# A nanobody against a Shewanella nucleotidyltransferase family protein

The target is a nucleotidyltransferase family protein from Shewanella: MTHNEQYRAQICQWLLEDESRLQALKMCAQLFAQLGIEDWCIAAGFVRDMVWDKLHQLPNSAFNDIDVIYYCQQDISPERDRRLEQALAQSLTQELAQALVQSPSNTLTKTLLGESTCNLPFSVKNQARMHIRNGDAPYASCTDAMSYWPELQTGVGVKLELACSLDDCQQTQAHVSIIHAFDLARLFDFSITHNPKRNRELFTRRVTTKGWLERYSKLAIST

The starting nanobody, numbered sequentially along its chain, is: QVKLEESGGGLVQAGGSLRLSCAASERLGETDLMAWFRQAPGAEREFVAVIDWATGKTYYADSVKGRFTISRDNAKVTVYLQMNNLKREDTAVYFCAVINAAPVFFGGENRIYWGQGTQVTVSS

Modelled complex:
């Protein structure tokens, strides 16, 4: 088994053990299948933080956002991205409402405490548009777009592949695919590496603001 | 922090009607639900009805379908529960709740806010 095959297998195993991340993947896979969009993934901290948490034997980091990216040239408007975010939000509320109907004894709410966060956890961005904001030449794919991100370790994503069985299309098979712009070894070697395609000051500010060196004691900045 | 203020409870004869109101102190987002629960003495709190805040779609417990209607006023950030054909079994403290769906499925701190409750008593 090659080193990349070992890293891919490890990421897949950790994802299958993570019910929340797997739920996000299933929701996105359904959405993009309905749209006929194959080039998509959930990227950045969704994968990077999971790997770093596991390597440091830490509990899962709380999500601020789930970074969903896709590539489609047919409609690059920001309004399409907003509608996709809203569709994912509606999927969440619909599932909770159905669970309440099916389990009226209030089992889900017995452990619920705390403040409401009014923010939607999904951020959806069509990479066919993002070169404009980033000051780049047009991207050719999600992988191409990720190759411009400030840290090599951030240029990673995962998707759930859905396939119809030849027998009857009544069975859908699914497996996890890893999308990465850089060698997966960089995600496992305890480095945080500046991508020379991006301004180094942006990289430095992100490392400080994200607090990675405080949370992840084994990490070191690599030149 | 969301604060909820219920009103409209009271005493009513069986077969009668009541309308409950619940006003939220803050605007609600796209992953928020507003719901009614009830708790009879000595019983566990149980689900009654819920409305998806963004879409207005409604869902009901089987025990109240066809008799109760949940609705909302977006501008006032207020949910209502119209209760018709009330039965003695509907006697309970009724609680308004705001529930964010995202933490329930993705981990982190659960986000549910309860009102203080309003008493509904159905007499024979």
């Amino acid at each position: 088994m090659t080193h990349n095959e070992q890293y891919r297998a490890q990421i897949c195993q950790w994802l299958l053990e993570d019910e929340s991340r797997l739920q996000a993947l299933k929701m996105c896979a359904q959405l993009f299948a309905q749209l006929g969009i194959e080039d998509w993934c959930i990227a950045a901290g969704f994968v990077r933080d999971m790997v770093w948490d596991k390597l440091h034997q830490l509990p899962n980091s709380a999500f601020n956002d789930i970074d969903v990216i896709y590539y489609c040239q047919q409609d690059i408007s920001p309004e399409r991205d907003r509608r996709l975010e809203q569709a994912l939000a509606q999927s969440l509320t619909q599932e909770l409402a159905q669970a309440l109907v099916q389990s009226p004894s209030n089992t889900l709410t017995k452990t619920l405490l705390g403040e409401s966060t009014c923010n939607l956890p999904f951020s959806v961005k069509n990479q066919a548009r993002m070169h404009i904001r980033n000051g780049d030449a047009p991207y050719a794919s999600c992988t191409d777009a990720m190759s411009y991100w400030p840290e090599l370790q951030t240029g990673v994503g995962v998707k759930l592949e859905l396939a119809c069985s030849l027998d009857d299309c009544q069975q859908t098979q699914a497996h996890v695919s890893i999308i990465h712009a850089f060698d997966l070894a960089r995600l496992f070697d305890f480095s945080i590496t500046h991508n020379p395609k991006r301004n180094r000051e942006l990289f430095t500010r992100r490392v400080t603001t994200k607090g990675w060196l405080e949370r992840y004691s084994k990490l070191a900045i690599s030149t | 922090q969301v604060k909820l203020e219920e009103s409209g409870g009271g005493l009513v004869q069986a077969g009668g009607s009541l309308r409950l109101s619940c006003a939220a102190s803050e605007r609600l987002g796209e992953t928020d639900l507003m719901a009614w629960f009830r708790q009879a003495p000595g019983a566990e709190r149980e689900f009654v009805a819920v409305i998806d805040w963004a879409t207005g779609k409604t869902y009901y417990a089987d025990s109240v379908k066809g008799r109760f209607t949940i609705s909302r006023d977006n501008a006032k950030v207020t949910v209502y529960l119209q209760m018709n054909n009330l039965k003695r079994e509907d006697t309970a403290v009724y609680f308004c709740a705001v529930i964010n769906a995202a933490p329930v499925f993705f981990g982190g701190e659960n986000r549910i806010y309860w009102g203080q409750g309003t008493q509904v008593t159905v007499s024979s």

Every structure here is predicted, and every effect reflects a model's assessment of the interface, not a measurement.

## CDR1 and CDR2 along the target helix

The first design puts tyrosine in place of Asp32 in CDR1, and is predicted to be harmless but no help. Aspartate only grazes target Thr93, and the ring does little more, also brushing target Asn119. Some CDR3 contacts come and go, and the starting sequence remains the template.

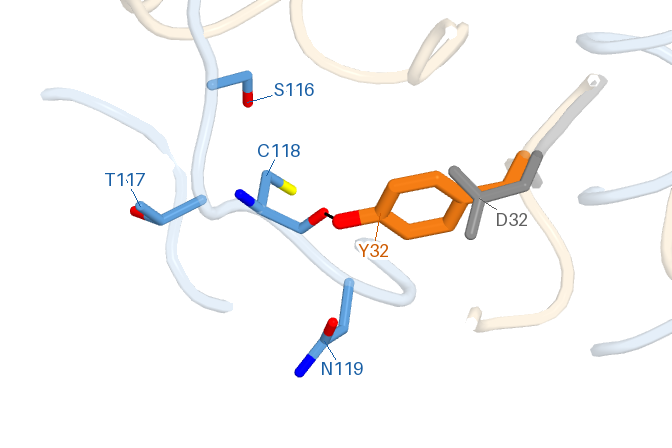
Tyrosine (orange) in place of Asp32 (gray), with target residues Ser116 to Asn119 in blue. Each close-up shows one of several predicted models, with close polar atoms joined by dashes; some don't hold up in repeat predictions, and the text doesn't count them.

Tyrosine in place of Asp32 returns, with proline in place of Asp52 and aspartate in place of Thr55 in CDR2. The combination is predicted to bind more tightly. Pro52 still rests on target Thr93, though without the old hydrogen bond, while Asp55 stays against target Gln90 and adds a hydrogen bond to Gln94. Since Tyr32 alone made no difference, the CDR2 pair probably matters, but their shares cannot be separated. This design becomes the template.

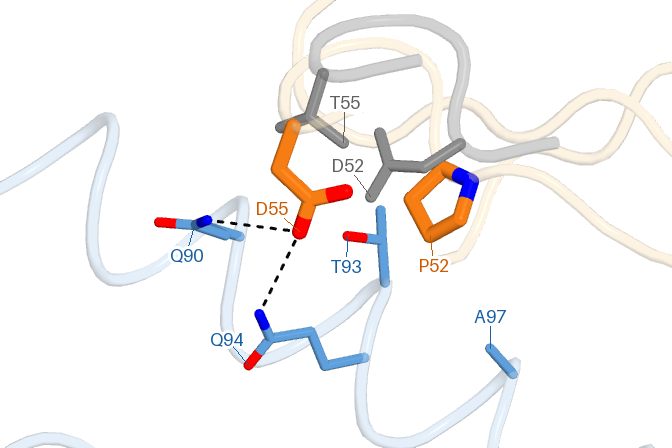
Proline in place of Asp52 and aspartate in place of Thr55, with target Gln90, Thr93, Gln94 and Ala97.

Valine in place of Pro52 is computed to be strongly unfavorable. Proline sits against target Thr93, but with valine the model cannot place the binder reliably. Both aspartate and proline are accommodated here, so valine's branching next to the backbone may disturb the loop.

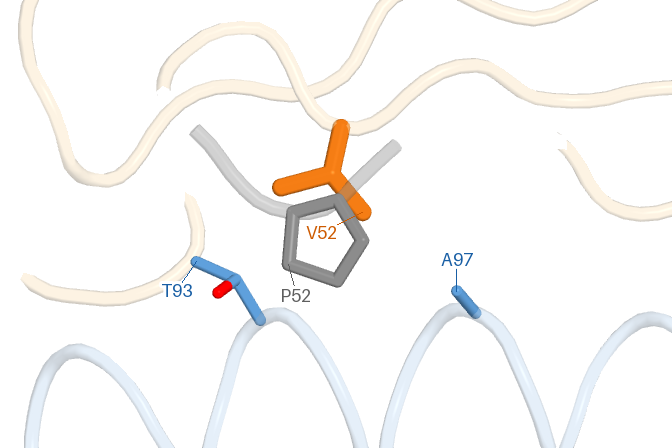
Valine in place of Pro52, with target Thr93 and Ala97.

With tyrosine in place of Leu33 in CDR1, the nanobody is far less likely to bind, by the model. Leucine lies across target Thr93 and Ala97, one helical turn apart, and the variant yields no dependable complex. The space is plausibly too tight for the ring.

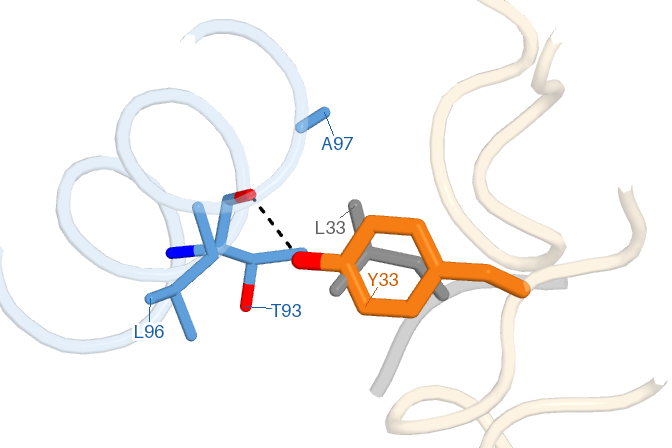
Tyrosine in place of Leu33, with target Thr93, Leu96 and Ala97.

## The tip and flank of CDR3

The next design has glycine in place of Ala101, threonine in place of Val104 and isoleucine in place of Phe105. It is predicted to bind more weakly. The original three all touch target Leu96, and Ala101 and Phe105 also cover target Leu92. Glycine hardly reaches either leucine, Thr104 takes over the backbone hydrogen bond to target Ser20, and Ile105 moves to target Arg21, Phe46 and Ile66. Uncovering the leucines is a likely cost, though no one swap can be blamed.

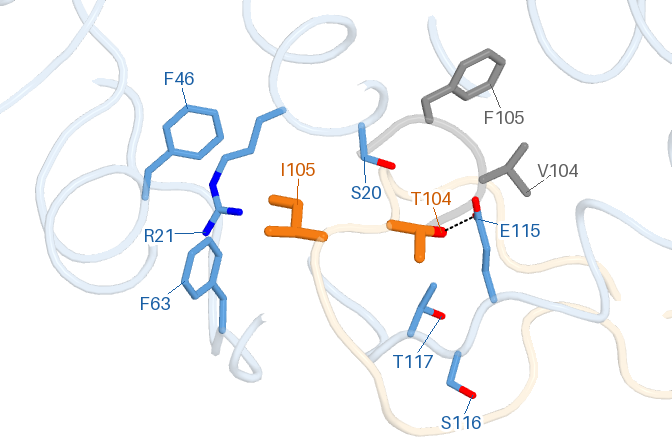
Threonine in place of Val104 and isoleucine in place of Phe105, with target Ser20, Arg21 and Phe46 and the old binder overlaid on the new pose.

Alanine in place of Arg111 is predicted to stabilize the complex. Arginine merely skims target Ser116, whereas alanine settles against target Leu112. A methyl group probably suits that nonpolar neighbor better than a long, charged chain with no firm partner. Ala111 joins the template.

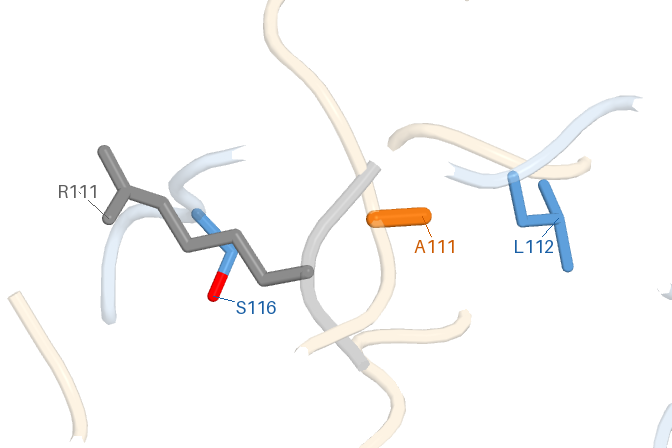
Alanine in place of Arg111, with target Leu112 and Ser116.

## The target helix and the loop beyond it

Tyrosine in place of Asp55, phenylalanine in place of Tyr59 and methionine in place of Tyr113 together leave predicted binding about the same. In CDR2, Tyr55 trades hydrogen bonds with target Gln90 and Gln94 for ones with Gln86 and Thr93, and Phe59 keeps a ring on target Ala97 and Val101. In CDR3, Met113 loses the hydrogen bond to the backbone of target Ser116. Gains and losses may cancel, and the template stands.

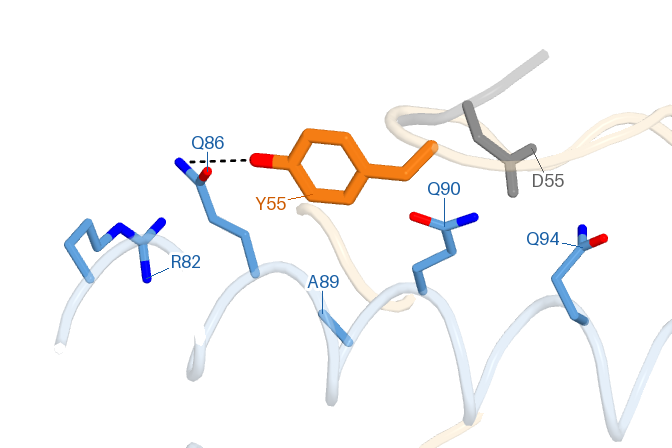
Tyrosine in place of Asp55, with target Gln86, Ala89, Gln90 and Gln94.

Another design carries arginine in place of both Tyr32 and Leu33, and isoleucine in place of Tyr59. It is predicted to be very harmful. In the template, Tyr32 now reaches target Thr117, while Leu33 and Tyr59 cover the target helix from Thr93 to Val101. The variant has no trustworthy bound arrangement to inspect, but a large, charged residue at position 33 is a reasonable suspect, given the result with tyrosine there.

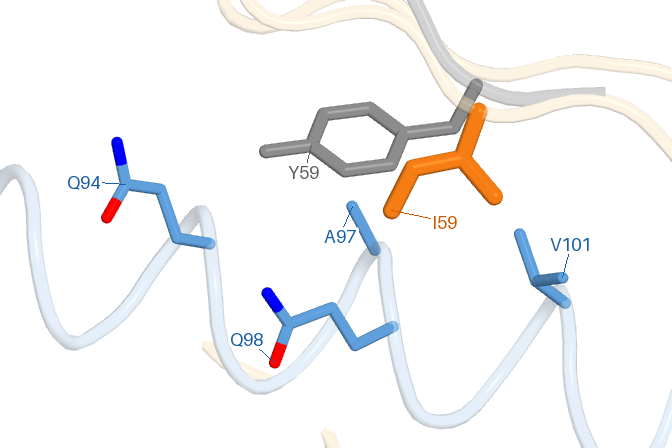
Isoleucine in place of Tyr59, laid onto the template's pose, with target Gln94, Ala97, Gln98 and Val101.

Combining isoleucine in place of Pro52, threonine in place of Asp55 and valine in place of Ile112 is predicted to destabilize the complex severely. Ile52 actually touches more of the helix than proline, adding target Gln94 and Ala97. Thr55 loses the hydrogen bonds to target Gln90 and Gln94, and Val112 in CDR3 stays on target Leu112. The lost bonds may contribute, as may another branched residue at position 52.

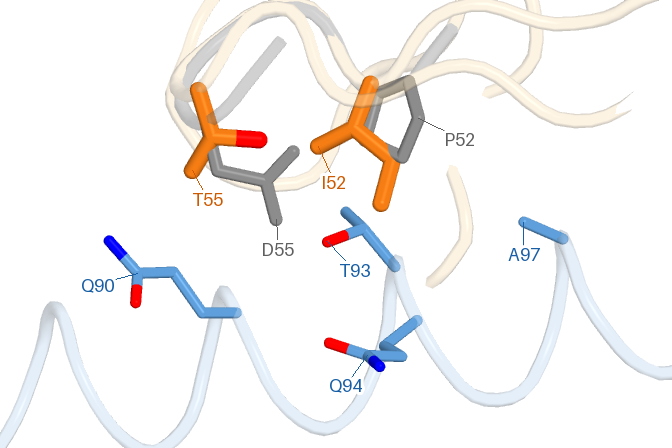
Isoleucine in place of Pro52 and threonine in place of Asp55, with target Gln90, Thr93, Gln94 and Ala97.

## CDR3 and the CDR1 edge

Threonine in place of Asp55 and valine in place of Ile112 appear again, now with arginine in place of Phe106. The result is computed to be unfavorable. Phe106 nestles among target Ala24, Phe63, Ile66, Leu92 and Phe122, while arginine ends up only brushing target Glu115 and Cys118. The binder shifts, Val112 moves to target Leu108, and position 55 again loses its hydrogen bonds. A charge probably fits that hydrophobic pocket poorly, though its effect is not isolated.

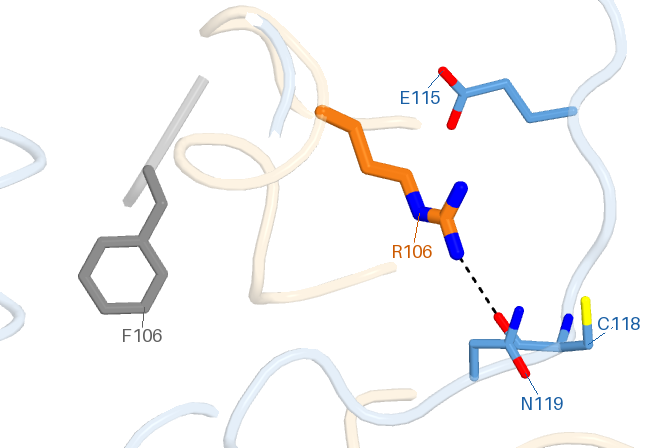
Arginine in place of Phe106, with target Glu115, Cys118 and Asn119 and the old binder overlaid on the new pose.

A design with valine in place of Tyr32, serine in place of Asn110 and threonine in place of Ile112 is less likely to bind, by the model. Asn110 hydrogen-bonds to the target backbone at Leu113, Glu115 and Ser116, whereas serine bonds only to Gly114. Val32 loses target Thr117, and Thr112 brings a polar group to target Leu112. Any of these could loosen the hold on this loop.

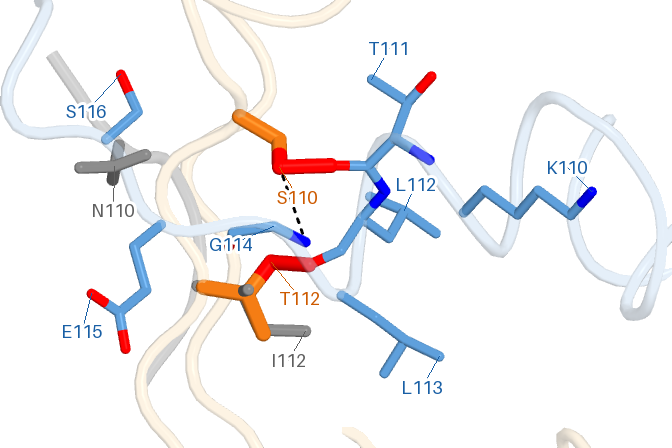
Serine in place of Asn110 and threonine in place of Ile112, with target Lys110 to Ser116 and the old binder overlaid on the new pose.

For proline in place of Glu30, serine in place of Thr31 and glycine in place of Phe106, the prediction is weaker binding. Pro30 gives up a salt bridge to target Arg82 and a hydrogen bond to Gln86, and Ser31 only grazes target Ala89, where threonine sat. Glycine cannot fill the pocket, and the binder shifts, bringing its Pro103 against target Ile66 and Leu92. The cost could come from either loop.

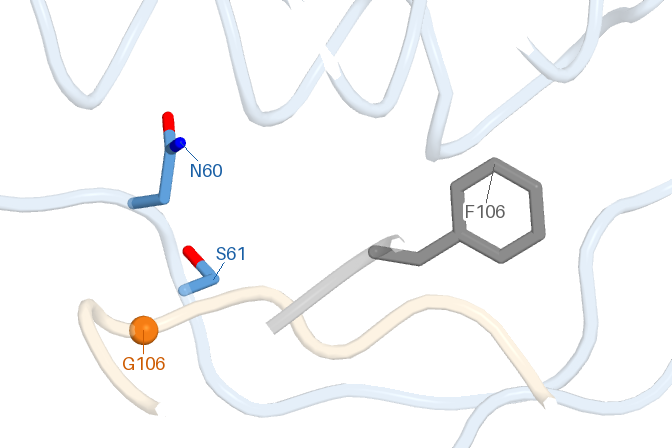
Glycine in place of Phe106, with target Asn60 and Ser61 and the old binder overlaid on the new pose.

On its own, valine in place of Ile112 is predicted to be harmful. Both side chains lean on target Leu112, so the contacts do not explain the difference. Isoleucine's extra carbon may simply fill the space better.

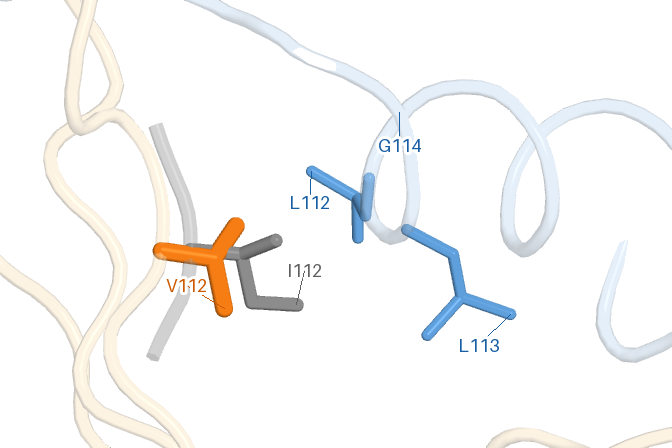
Valine in place of Ile112, with target Leu112, Leu113 and Gly114.

Phenylalanine in place of Ala102, leucine in place of Phe105 and arginine in place of Glu109 are together predicted to destabilize the complex. Phe102 extends from target Pro121 to Ile66 and Leu92, and Arg109 lies along target Glu115 to Thr117, a stretch the glutamate scarcely met. Leu105, however, loses target Gln23, Glu95 and Leu96. The added contacts may not make up for the missing ring.

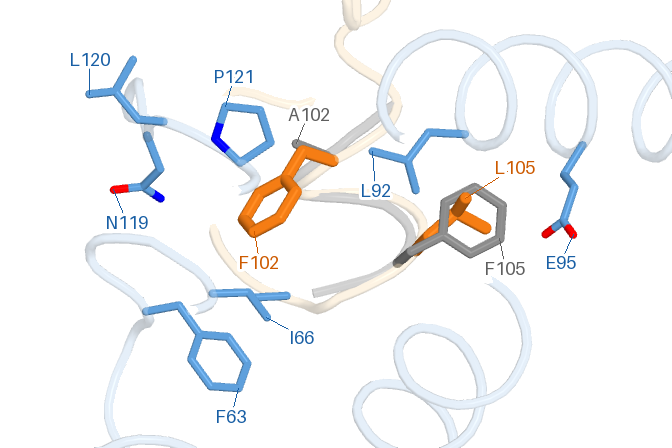
Phenylalanine in place of Ala102 and leucine in place of Phe105, with target Ile66, Leu92, Glu95 and Pro121.

Asparagine in place of Phe105 is computed to be unfavorable. The backbone hydrogen bond to target Ser20 and the contact with Leu92 survive, but target Gln23, Glu95 and Leu96 are again out of reach. This single swap suggests that the broad ring itself matters.

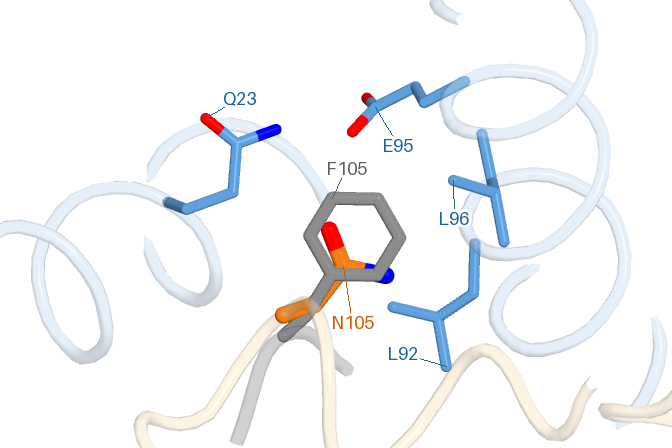
Asparagine in place of Phe105, with target Gln23, Leu92, Glu95 and Leu96.

## The whole interface

The best design carries Tyr32, Pro52, Asp55 and Ala111, and is predicted to bind much more tightly than the start, with moderate confidence in the modelled interface. Its sequence is: QVKLEESGGGLVQAGGSLRLSCAASERLGETYLMAWFRQAPGAEREFVAVIPWADGKTYYADSVKGRFTISRDNAKVTVYLQMNNLKREDTAVYFCAVINAAPVFFGGENAIYWGQGTQVTVSS

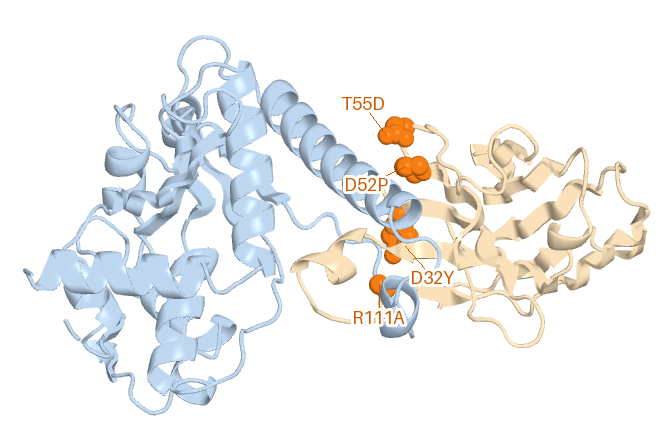
The final complex, with the target pale blue, the binder pale orange and the changed side chains as orange spheres.

The predictions favor an aromatic CDR3 tip, with Phe106 in the hydrophobic pocket and Phe105 across target Leu92 and Leu96. Along the target helix they favor compact, nonpolar Leu33, Pro52 and Ala101, a ring at position 59, and a hydrogen-bonding side chain at 55 that reaches the glutamines. Against the target loop they favor Asn110 for backbone hydrogen bonds, with a small Ala111 and a full-sized Ile112 on target Leu112. The binder's Glu30 and Glu44 supply salt bridges and its framework Phe37 and Phe47 add packing, though none is tested alone.

The predictions argue against valine or isoleucine at binder position 52, bulky residues at 33, trimming Ile112, or giving up either ring at the CDR3 tip.